The binder covers a patch where strands meet loops. The strands offer aromatic, greasy and amide side chains, while the loops carry several acidic residues, a lysine and exposed backbone. The patch belongs to a DUF3168 domain-containing protein from Bacillaceae, and the binder is a 73-residue minibinder. Every structure and binding effect below is computed, not measured; plausible as they are, they remain predictions.

Target: MIPTELQDGLKERVLKIFEGDLFKNPKGESVPLQVFEQHLPQKKSKDDDPVPYVMVQLNYGEQKTPADQHKAPVLFVVGVFYDSPDNQGHKEVMGIINKLFEDFSRQPVQDDRFEIDFPIRWGLHEEDVAPYYYGAVETTWKLPTIRREDLEDYS

Starting design: SLKEIKKELKRLLYQQGGITEPAKDALAYLKSDQDDLSDEEIKEKLKEFLKKLMEAEPFYKDRYQEFIEALNQ

Here is the predicted structure of the unmutated complex.
């Protein structure tokens, strides 16, 4: 499936962007960034949340008319744990957001098949759930063109 | 407490992306000013949002049911 191939490729791309980077988890350990597709893992109510992470999330796809570009939004949800008394956990989220934004801006083409339809947007959620901090990067991707068979016959 | 339940529900919606219409609606309500409402009115409204969330996001159904049960206490 084309949209899930995009999602899988973007998961691998995010893993490469953050290769070697370490973040604090709720146990105080320095761990690699986790990358999930679509959903966070199911957990029991007593388990630790799966922070730090990026989650690559599909929403919908659209081709408004046969002549229009097929497009699909992809959301990159960011979650971190930050319990320092300086309350600067937004900077941890922004560090992840900035790396994603810079990477996508420098190479807006994925797998030679998918291309970002600008703009790229980012945002922080309110700081009302400390010591957890969340944000997101919003992208839209042009999917491979599916040509009408009758139009190709006319060429 | 109700304050903690609201905080934890908000966090769940943030961490899951919140892309469905019921998730957006619930988050908008959680961020709204509720000074004119009693705790009981807030709890009943939250349960209505949670029921819609369970229908729209069945993958998270058990987590949303836990919130309903917490609100009933």
């Amino acid at each position: 499936m084309i949209p899930t191939e995009l999602q899988d490729g973007l998961k691998e791309r995010v893993l490469k962007i953050f290769e070697g980077d370490l973040f604090k988890n709720p146990k105080g350990e320095s761990v690699p960034l986790q990358v999930f597709e679509q959903h966070l893992p199911q957990k029991k109510s007593k388990d630790d949340d799966p922070v730090p992470y990026v989650m690559v999330q599909l929403n919908y796809g659209e081709q408004k008319t046969p002549a229009d570009q097929h497009k699909a939004p992809v959301l990159f949800v960011v979650g971190v744990f930050y319990d320092s008394p300086d309350n600067q956990g937004h900077k941890e989220v922004m560090g992840i957001i900035n790396k994603l934004f810079e990477d996508f801006s420098r190479q807006p083409v994925q797998d030679d098949r998918f291309e970002i339809d600008f703009p790229i947007r980012w945002g922080l959620h309110e700081e009302d759930v400390a010591p957890y901090y969340y944000g997101a990067v919003e992208t839209t991707w042009k999917l491979p063109t599916i040509r009408r068979e009758d139009l190709e016959d006319y060429s | 407490s109700l304050k903690e339940i609201k905080k934890e529900l908000k966090r769940l919606l943030y961490q899951q992306g919140g892309i469905t219409e019921p998730a957006k609606d619930a988050l908008a309500y959680l961020k709204s000013d509720q000074d004119d409402l009693s705790d009981e009115e807030i709890k009943e409204k939250l349960k209505e949002f949670l029921k819609k969330l369970m229908e729209a996001e069945p993958f998270y159904k058990d987590r949303y049911q836990e919130f309903i049960e917490a609100l009933n206490q």

Helix 1 of the binder does most of the work in the starting model, running from Lys7 to Gln16 across target residues such as Asp49, Asp128, Val129 and Tyr134. Helix 2 adds Lys31, and a loop near helix 4 adds residues 59 and 60. Each variant below is built on the running best, the most favored design so far.

Variant 1: Q15W and R63G

Gln15 sits on helix 1 and Arg63 on helix 4. What happens when both change in the starting design?

Result: The pair is strongly disfavored by the calculation, and the starting design stays the running best. Gln15 lies against the target's Leu40 and Tyr134 and hydrogen-bonds to Tyr134, while Arg63 sits near Lys43, a like charge. The variant's modelled pose is too uncertain to read new contacts. Tryptophan's bulk may be hard to fit at position 15, but the pair cannot separate the two mutations.

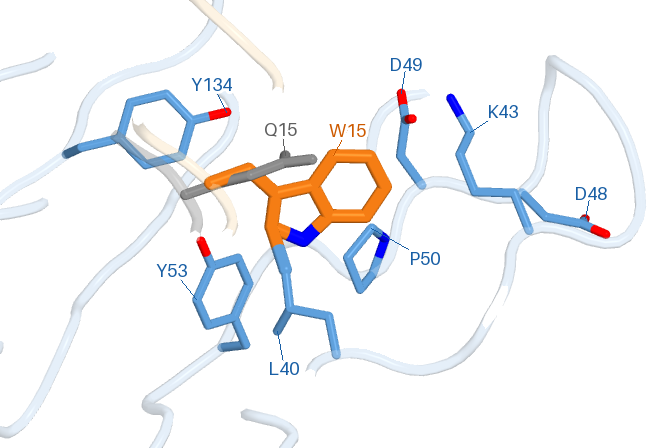
Close-up of Q15W near target residues Leu40, Tyr53 and Tyr134, with the old side chain gray, the new one orange and the target's residues blue. In every panel, a dashed line is a polar contact in that particular model; the text follows the consensus of the predictions, so the two can differ.

Variant 2: R11H and Y14A

Both residues sit on helix 1. How does the design fare with a smaller side chain at each?

Result: Predicted affinity is lower, and the running best is unchanged. Arg11 forms a salt bridge with the target's Asp49 and touches Val129, Tyr132 and Tyr134. Tyr14 lies against His125, Val129 and Tyr134 and hydrogen-bonds to Asp128. Again the new pose is unreliable. Alanine lacks tyrosine's ring and hydroxyl, a plausible cost, though the share of each mutation is unknown.

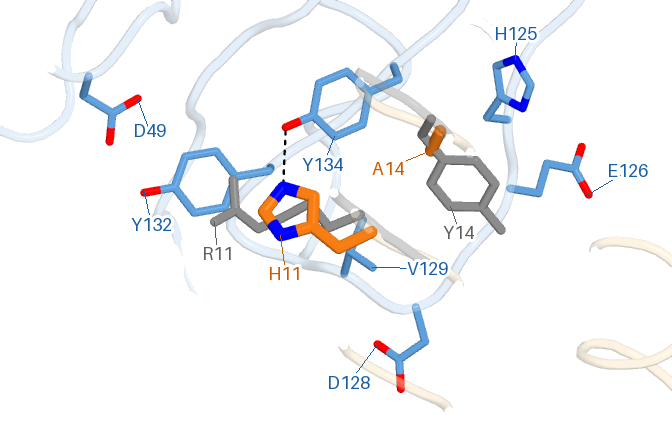
Close-up of R11H and Y14A near target residues Asp49, His125, Asp128 and Tyr134.

Variant 3: F59Y

Residue 59 is in the loop before helix 4. What does adding one hydroxyl to its ring do?

Result: The mutation is favored by the calculation and becomes the running best. Phe59 rests against the target's His39 and Gln42. Tyr59 keeps both contacts, and its side chain gains a hydrogen bond to the backbone of Leu40; its own backbone also bonds to Gln42. The added polar group probably explains the gain.

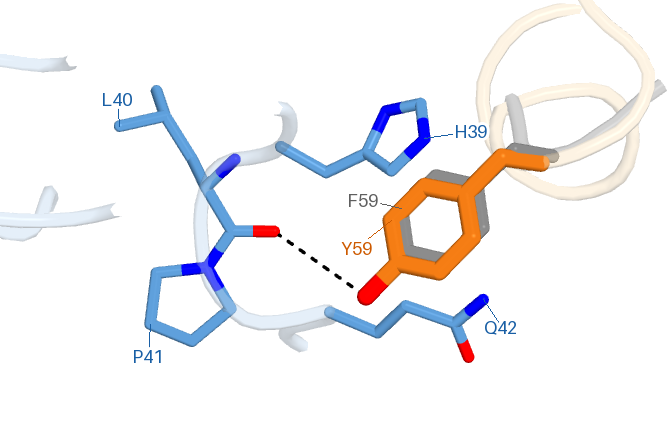
Close-up of F59Y near target residues His39, Leu40 and Gln42.

Variant 4: R11H

Here the helix 1 arginine changes alone. Can histidine stand in for it?

Result: No; R11H is disfavored by the calculation and is not kept. His11 still touches Val129, Tyr132 and Tyr134 and hydrogen-bonds to Tyr134, but the salt bridge with Asp49 is gone. Nearby, Lys7 loses its contact with Val129 and Tyr14 its bond to Asp128, while Gln15 gains contacts with Pro50 and Tyr53. Losing a firm positive charge beside an aspartate is the likeliest reason.

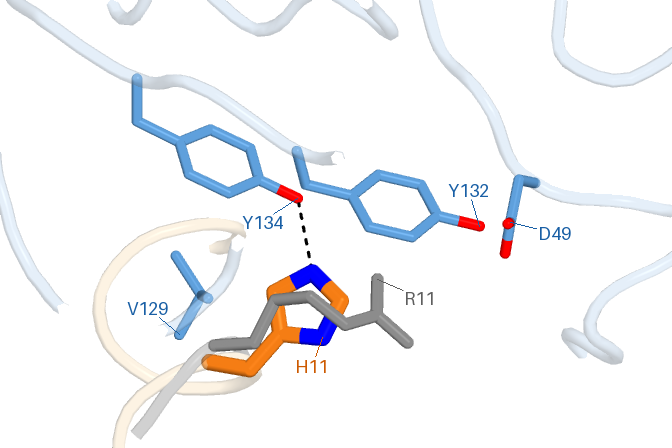
Close-up of R11H near target residues Asp49, Val129, Tyr132 and Tyr134.

Variant 5: K7R and Q16M

These two positions lie toward opposite ends of helix 1's contact face. What does changing them together do?

Result: Predicted affinity is higher, and both mutations are carried forward. Lys7 touches Val129 and its side chain bonds to the backbone of Ala130; Arg7 keeps both and adds a bond to the backbone of Val129. Residue 16 bonds to Gln57 through its own backbone, before and after. Arginine's greater capacity for hydrogen bonding may help, but the pair does not isolate it.

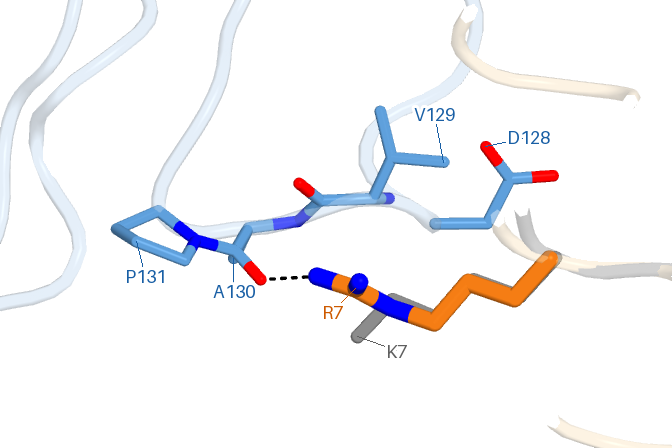
Close-up of K7R near target residues Asp128, Val129 and Ala130.

Variant 6: I19Q and L27I

Residue 19 is in the loop after helix 1, and residue 27 is on helix 2. Does this pair shift the prediction?

Result: Hardly; the calculation sees no clear change, and the running best stands. Ile19 rests against Asn59, whereas Gln19 also reaches Leu75 and hydrogen-bonds to Gln57 and Asn59. Residue 27 has no steady target contact either way. Elsewhere Tyr14 loses its contact with Asp128 and Gln15 its hydrogen bond to Tyr134, losses that may offset the new polar bonds.

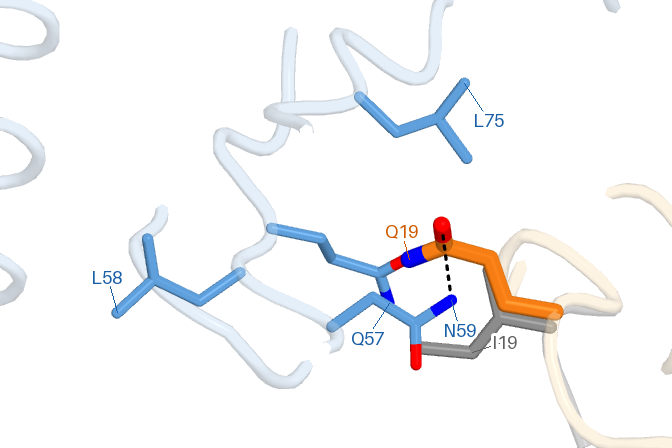
Close-up of I19Q near target residues Gln57, Asn59 and Leu75.

Variant 7: K31E

Lys31 is on helix 2. What follows from reversing its charge?

Result: The mutation is disfavored by the calculation and dropped. Lys31 lies against the target's Glu126. Glu31 stays close to it, but now two negative charges face each other, and Tyr14 loses both its contact with Asp128 and its hydrogen bond there. Charge repulsion is the probable cause.

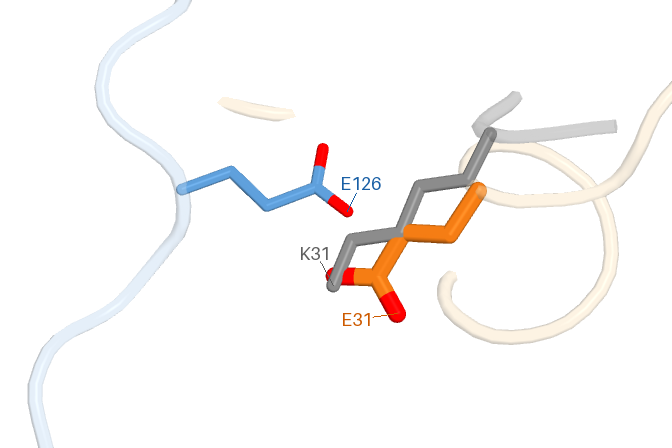
Close-up of K31E near target residue Glu126.

Variant 8: R7N and R11Q

Both helix 1 arginines become neutral amides. How much does that matter?

Result: Predicted affinity is much lower, so the running best remains. Arg7's bonds to the backbone of Val129 and Ala130 vanish, leaving Asn7 only a glancing contact with Asp128 and Val129. Gln11 keeps its contacts with Val129, Tyr132 and Tyr134, including the hydrogen bond to Tyr134, but not the salt bridge with Asp49. Shorter reach at 7 and lost charge at 11 could both contribute.

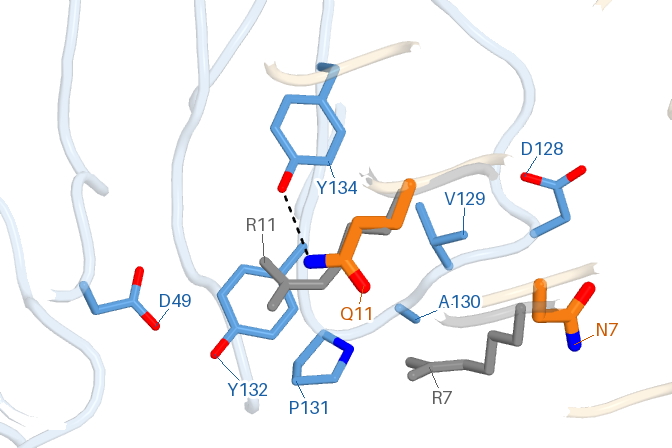
Close-up of R7N and R11Q near target residues Asp49, Val129, Ala130 and Tyr134.

Variant 9: R11H and Y59E

R11H returns, now with a change in the loop before helix 4. What does the combination do?

Result: It is strongly disfavored by the calculation, and neither mutation is kept. Arg11 holds its salt bridge with Asp49, and Tyr59 rests against His39 while its backbone bonds to Gln42. The variant gives no trustworthy pose to compare. R11H is already unfavorable alone; Y59E may add to the harm by removing an aromatic ring, but it is not tested separately.

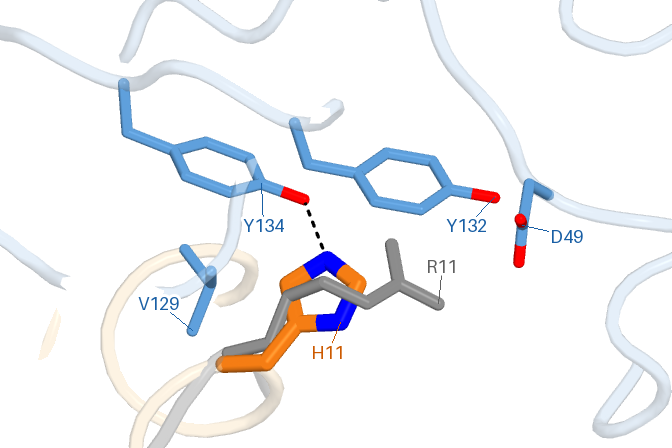
Close-up of R11H near target residues Asp49, Val129, Tyr132 and Tyr134.

Variant 10: Q15E, Y60T and R63M

These mutations touch helix 1, the loop before helix 4, and helix 4 itself. What is their joint effect?

Result: Predicted affinity is lower, and the running best holds. Glu15 keeps Gln15's contacts and adds Pro50 and a salt bridge with Lys43, but it also sits near Asp49, a like charge. Tyr60 had touched His39 and bonded to the backbone of Leu40; Thr60 does neither. Met63 loses Arg63's contact with Lys43. The smaller, non-aromatic Thr60 is one possible culprit among three.

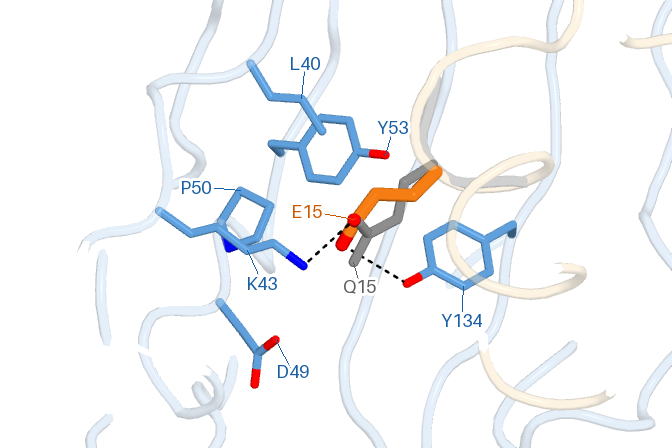
Close-up of Q15E near target residues Leu40, Lys43, Asp49 and Tyr134.

Variant 11: K10N

Lys10 is on helix 1. Can a neutral, shorter side chain replace it?

Result: The mutation is strongly disfavored by the calculation, and Lys10 stays. Lys10 forms a salt bridge with the target's Asp128. Asn10 makes only a slight contact with Glu127, and Tyr14 loses its contacts with Asp128 too, as does Arg7 its bond to the backbone of Val129. Losing the positive charge beside acidic residues is the likely reason.

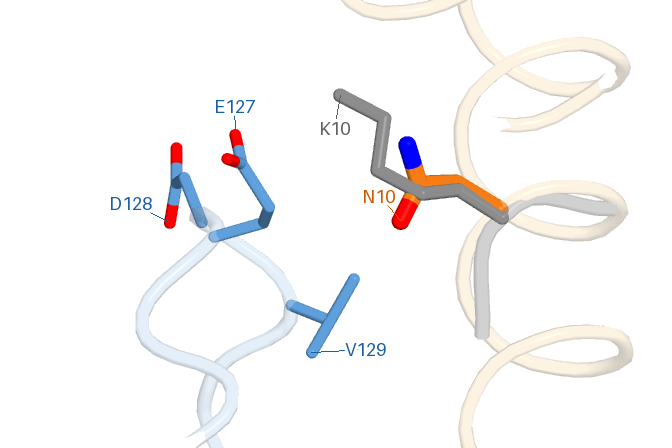
Close-up of K10N near target residues Glu127, Asp128 and Val129.

Variant 12: I19Q, D62N and E69D

I19Q comes back, this time with two changes on helix 4. Where does the prediction go?

Result: Predicted affinity is higher, and all three mutations join the running best. Ile19 touches only Asn59; Gln19 hydrogen-bonds to Gln57 and Asn59 and also reaches Leu75. Positions 62 and 69 have no steady target contact before or after. A polar side chain plausibly suits these polar neighbors, but the trio leaves the credit unassigned.

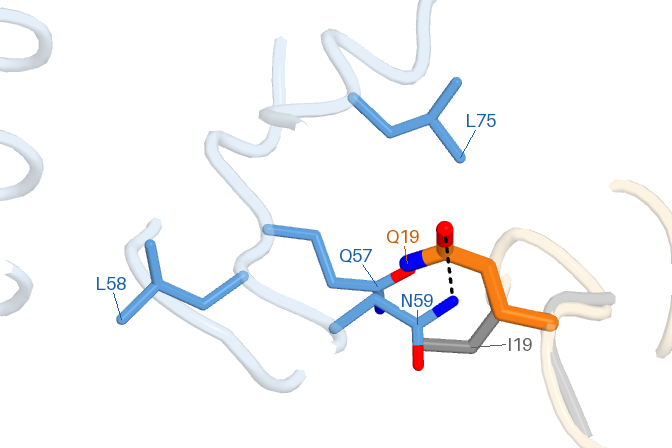
Close-up of I19Q near target residues Gln57, Asn59 and Leu75.

Variant 13: R11K and R63D

Position 11 keeps its positive charge while position 63 on helix 4 reverses its own. What changes?

Result: Almost nothing, by the calculation, and the running best is retained. Lys11 preserves the salt bridge with Asp49 and the contacts with Val129, Tyr132 and Tyr134, losing only the hydrogen bond to Tyr134. Asp63 no longer touches Lys43, and Tyr60 loses His39. Keeping the charge at 11 may be what limits the damage.

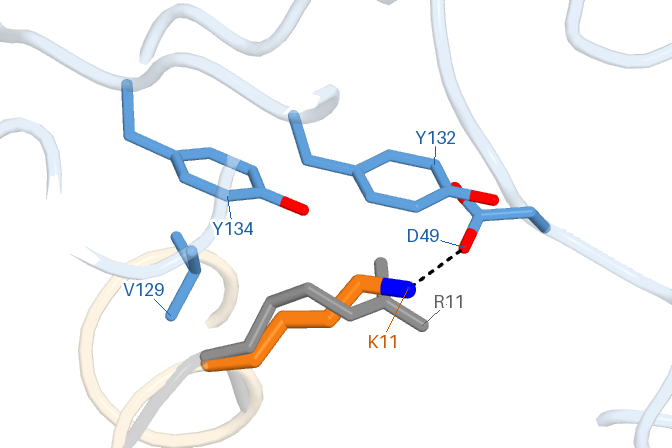
Close-up of R11K near target residues Asp49, Val129, Tyr132 and Tyr134.

Variant 14: R11V, Q19T and K31R

Three regions change: helix 1, the loop after it, and helix 2. How does the design respond?

Result: The trio is strongly disfavored by the calculation and is set aside. In the running best, Arg11 pairs with Asp49, Gln19 bonds to Gln57 and Asn59, and Lys31 lies against Glu126. No dependable pose shows what replaces these. Uncharged valine cannot form the salt bridge, a likely part of the loss, but the shares stay unknown.

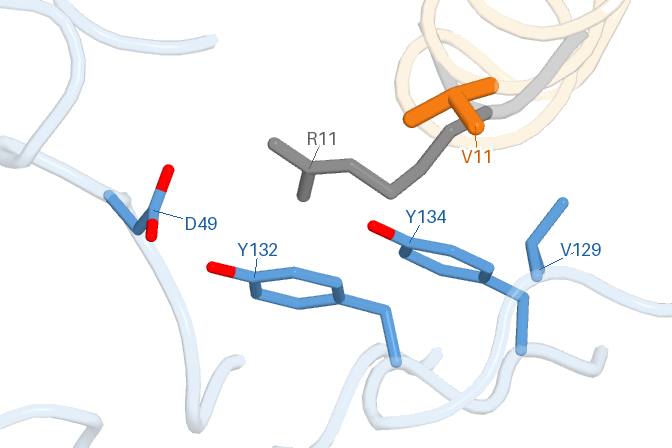
Close-up of R11V near target residues Asp49, Val129, Tyr132 and Tyr134.

Variant 15: D36G and Y64F

Residue 36 is in a loop and residue 64 on helix 4. Do they influence the prediction?

Result: They do: the pair is favored by the calculation and becomes part of the running best. Neither position has a steady target contact before or after, so the contacts do not explain the gain.

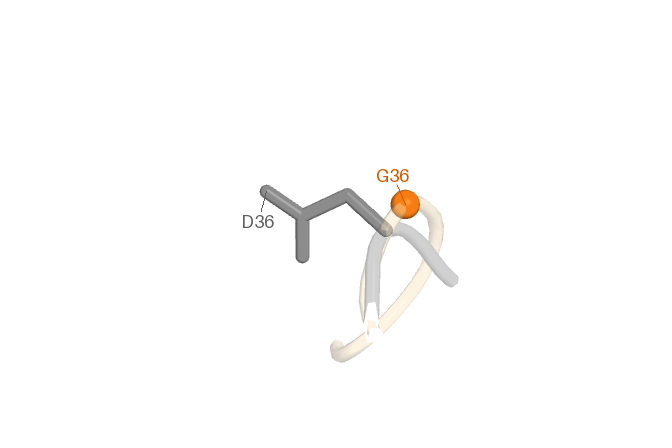
Close-up of D36G, with no target residue close enough to be drawn.

Variant 16: T20S

Thr20 follows Gln19 in the loop after helix 1. What does trimming it to serine do?

Result: The calculation finds no clear difference, and the running best keeps Thr20. Neither side chain has a steady target contact, which fits the flat outcome.

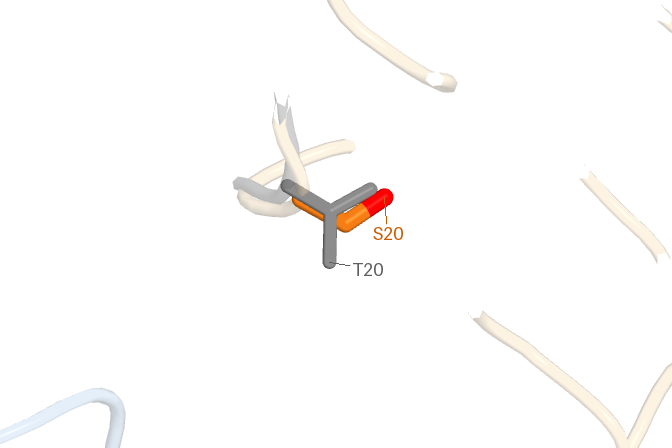
Close-up of T20S, with no target residue close enough to be drawn.

Variant 17: M16K and Y59A

One mutation is on helix 1, the other in the loop before helix 4. What is the result of combining them?

Result: Predicted affinity is lower, and the pair is rejected. Lys16 keeps the backbone bond to Gln57. Ala59 still touches His39 but loses Tyr59's contact with Gln42 and its bonds to Gln42 and the backbone of Leu40. Gln19 also loses its bonds to Gln57 and Asn59, while Gly18 gains a backbone bond to Gln57. Losing tyrosine's ring and hydroxyl probably matters, though M16K may share the blame.

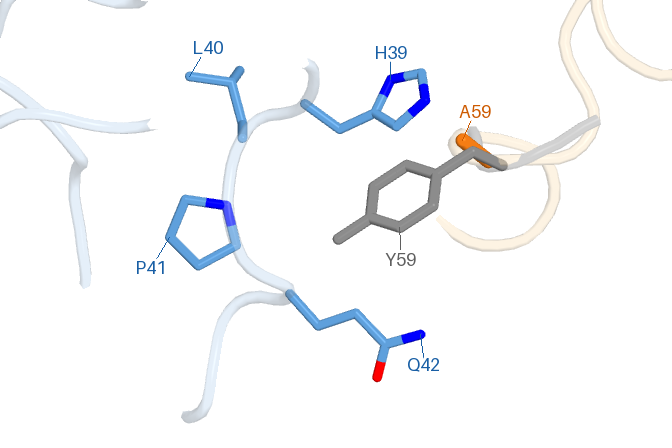
Close-up of Y59A near target residues His39, Leu40 and Gln42.

Variant 18: L12I, Y14E and L27I

Two changes fall on helix 1 and one on helix 2. How do they fare together?

Result: The set is strongly disfavored by the calculation, leaving the running best in place. Tyr14 touches His125, Asp128, Val129 and Tyr134 and hydrogen-bonds to Asp128; Leu12 only grazes Leu40, and Leu27 has no steady contact. The new pose is too doubtful to interpret. Glutamate would bring negative charge toward Asp128, a reasonable suspect but not an isolated one.

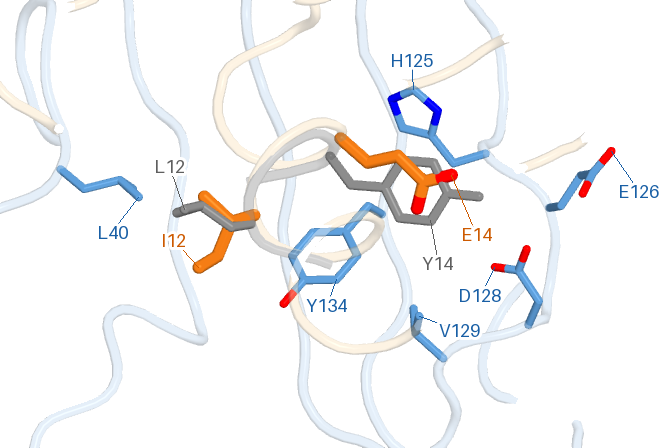
Close-up of L12I and Y14E, laid onto the earlier design's pose, near target residues Leu40, His125, Asp128 and Tyr134.

Variant 19: T20S and K31E

Two mutations already seen separately now appear together. What does the pair do?

Result: It is disfavored by the calculation, and the running best is unchanged. Lys31 loses its contact with Glu126, and Glu31 finds no steady replacement; residue 20 has none either way. Since T20S alone changes little, the charge reversal at 31 is the likelier cause.

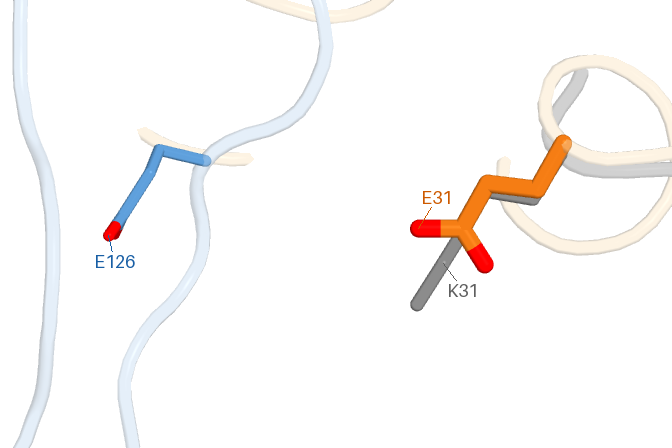
Close-up of K31E near target residue Glu126.

The overall best

The overall best is the design reached with D36G and Y64F. It also carries K7R, Q16M, I19Q, F59Y, D62N and E69D, and its predicted affinity is much higher than the starting design's.

Final design: SLKEIKRELKRLLYQMGGQTEPAKDALAYLKSDQDGLSDEEIKEKLKEFLKKLMEAEPYYKNRFQEFIDALNQ

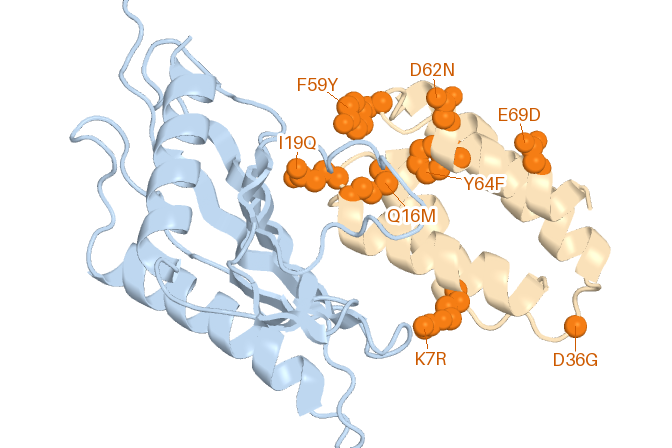
The whole final complex, with the target pale blue, the binder pale orange and the side chains that differ from the start shown as orange spheres.

What this target wants from a binder

The predictions favor positive charge along the helices that face the target's acidic loops. Lys10 beside Asp128 has the clearest support, since K10N alone is costly. Position 11 favors a charged side chain that can pair with Asp49: histidine alone is worse, while lysine, tested with R63D, roughly holds level. Lys31 suits Glu126, and glutamate there is unfavorable both times. Arginine at 7 looks useful for reaching the loop backbone, though it is never tested alone.

Position 59 favors tyrosine, which combines a ring with a hydroxyl near His39, Leu40 and Gln42. Tyr14 appears to play a similar double role near Asp128 and Tyr134, but its replacements always come with other mutations. The same doubt covers Gln15, Gln19 and Tyr60, where keeping the present side chains is the cautious choice. Position 16 meets the target through its backbone, so its side chain preference stays open, as does the role of Arg63.

What to avoid, on these predictions, is negative charge facing Glu126 and loss of positive charge near Asp49 or Asp128. Residues away from the interface still deserve attention: D36G and Y64F together improve the prediction for reasons the contacts do not reveal.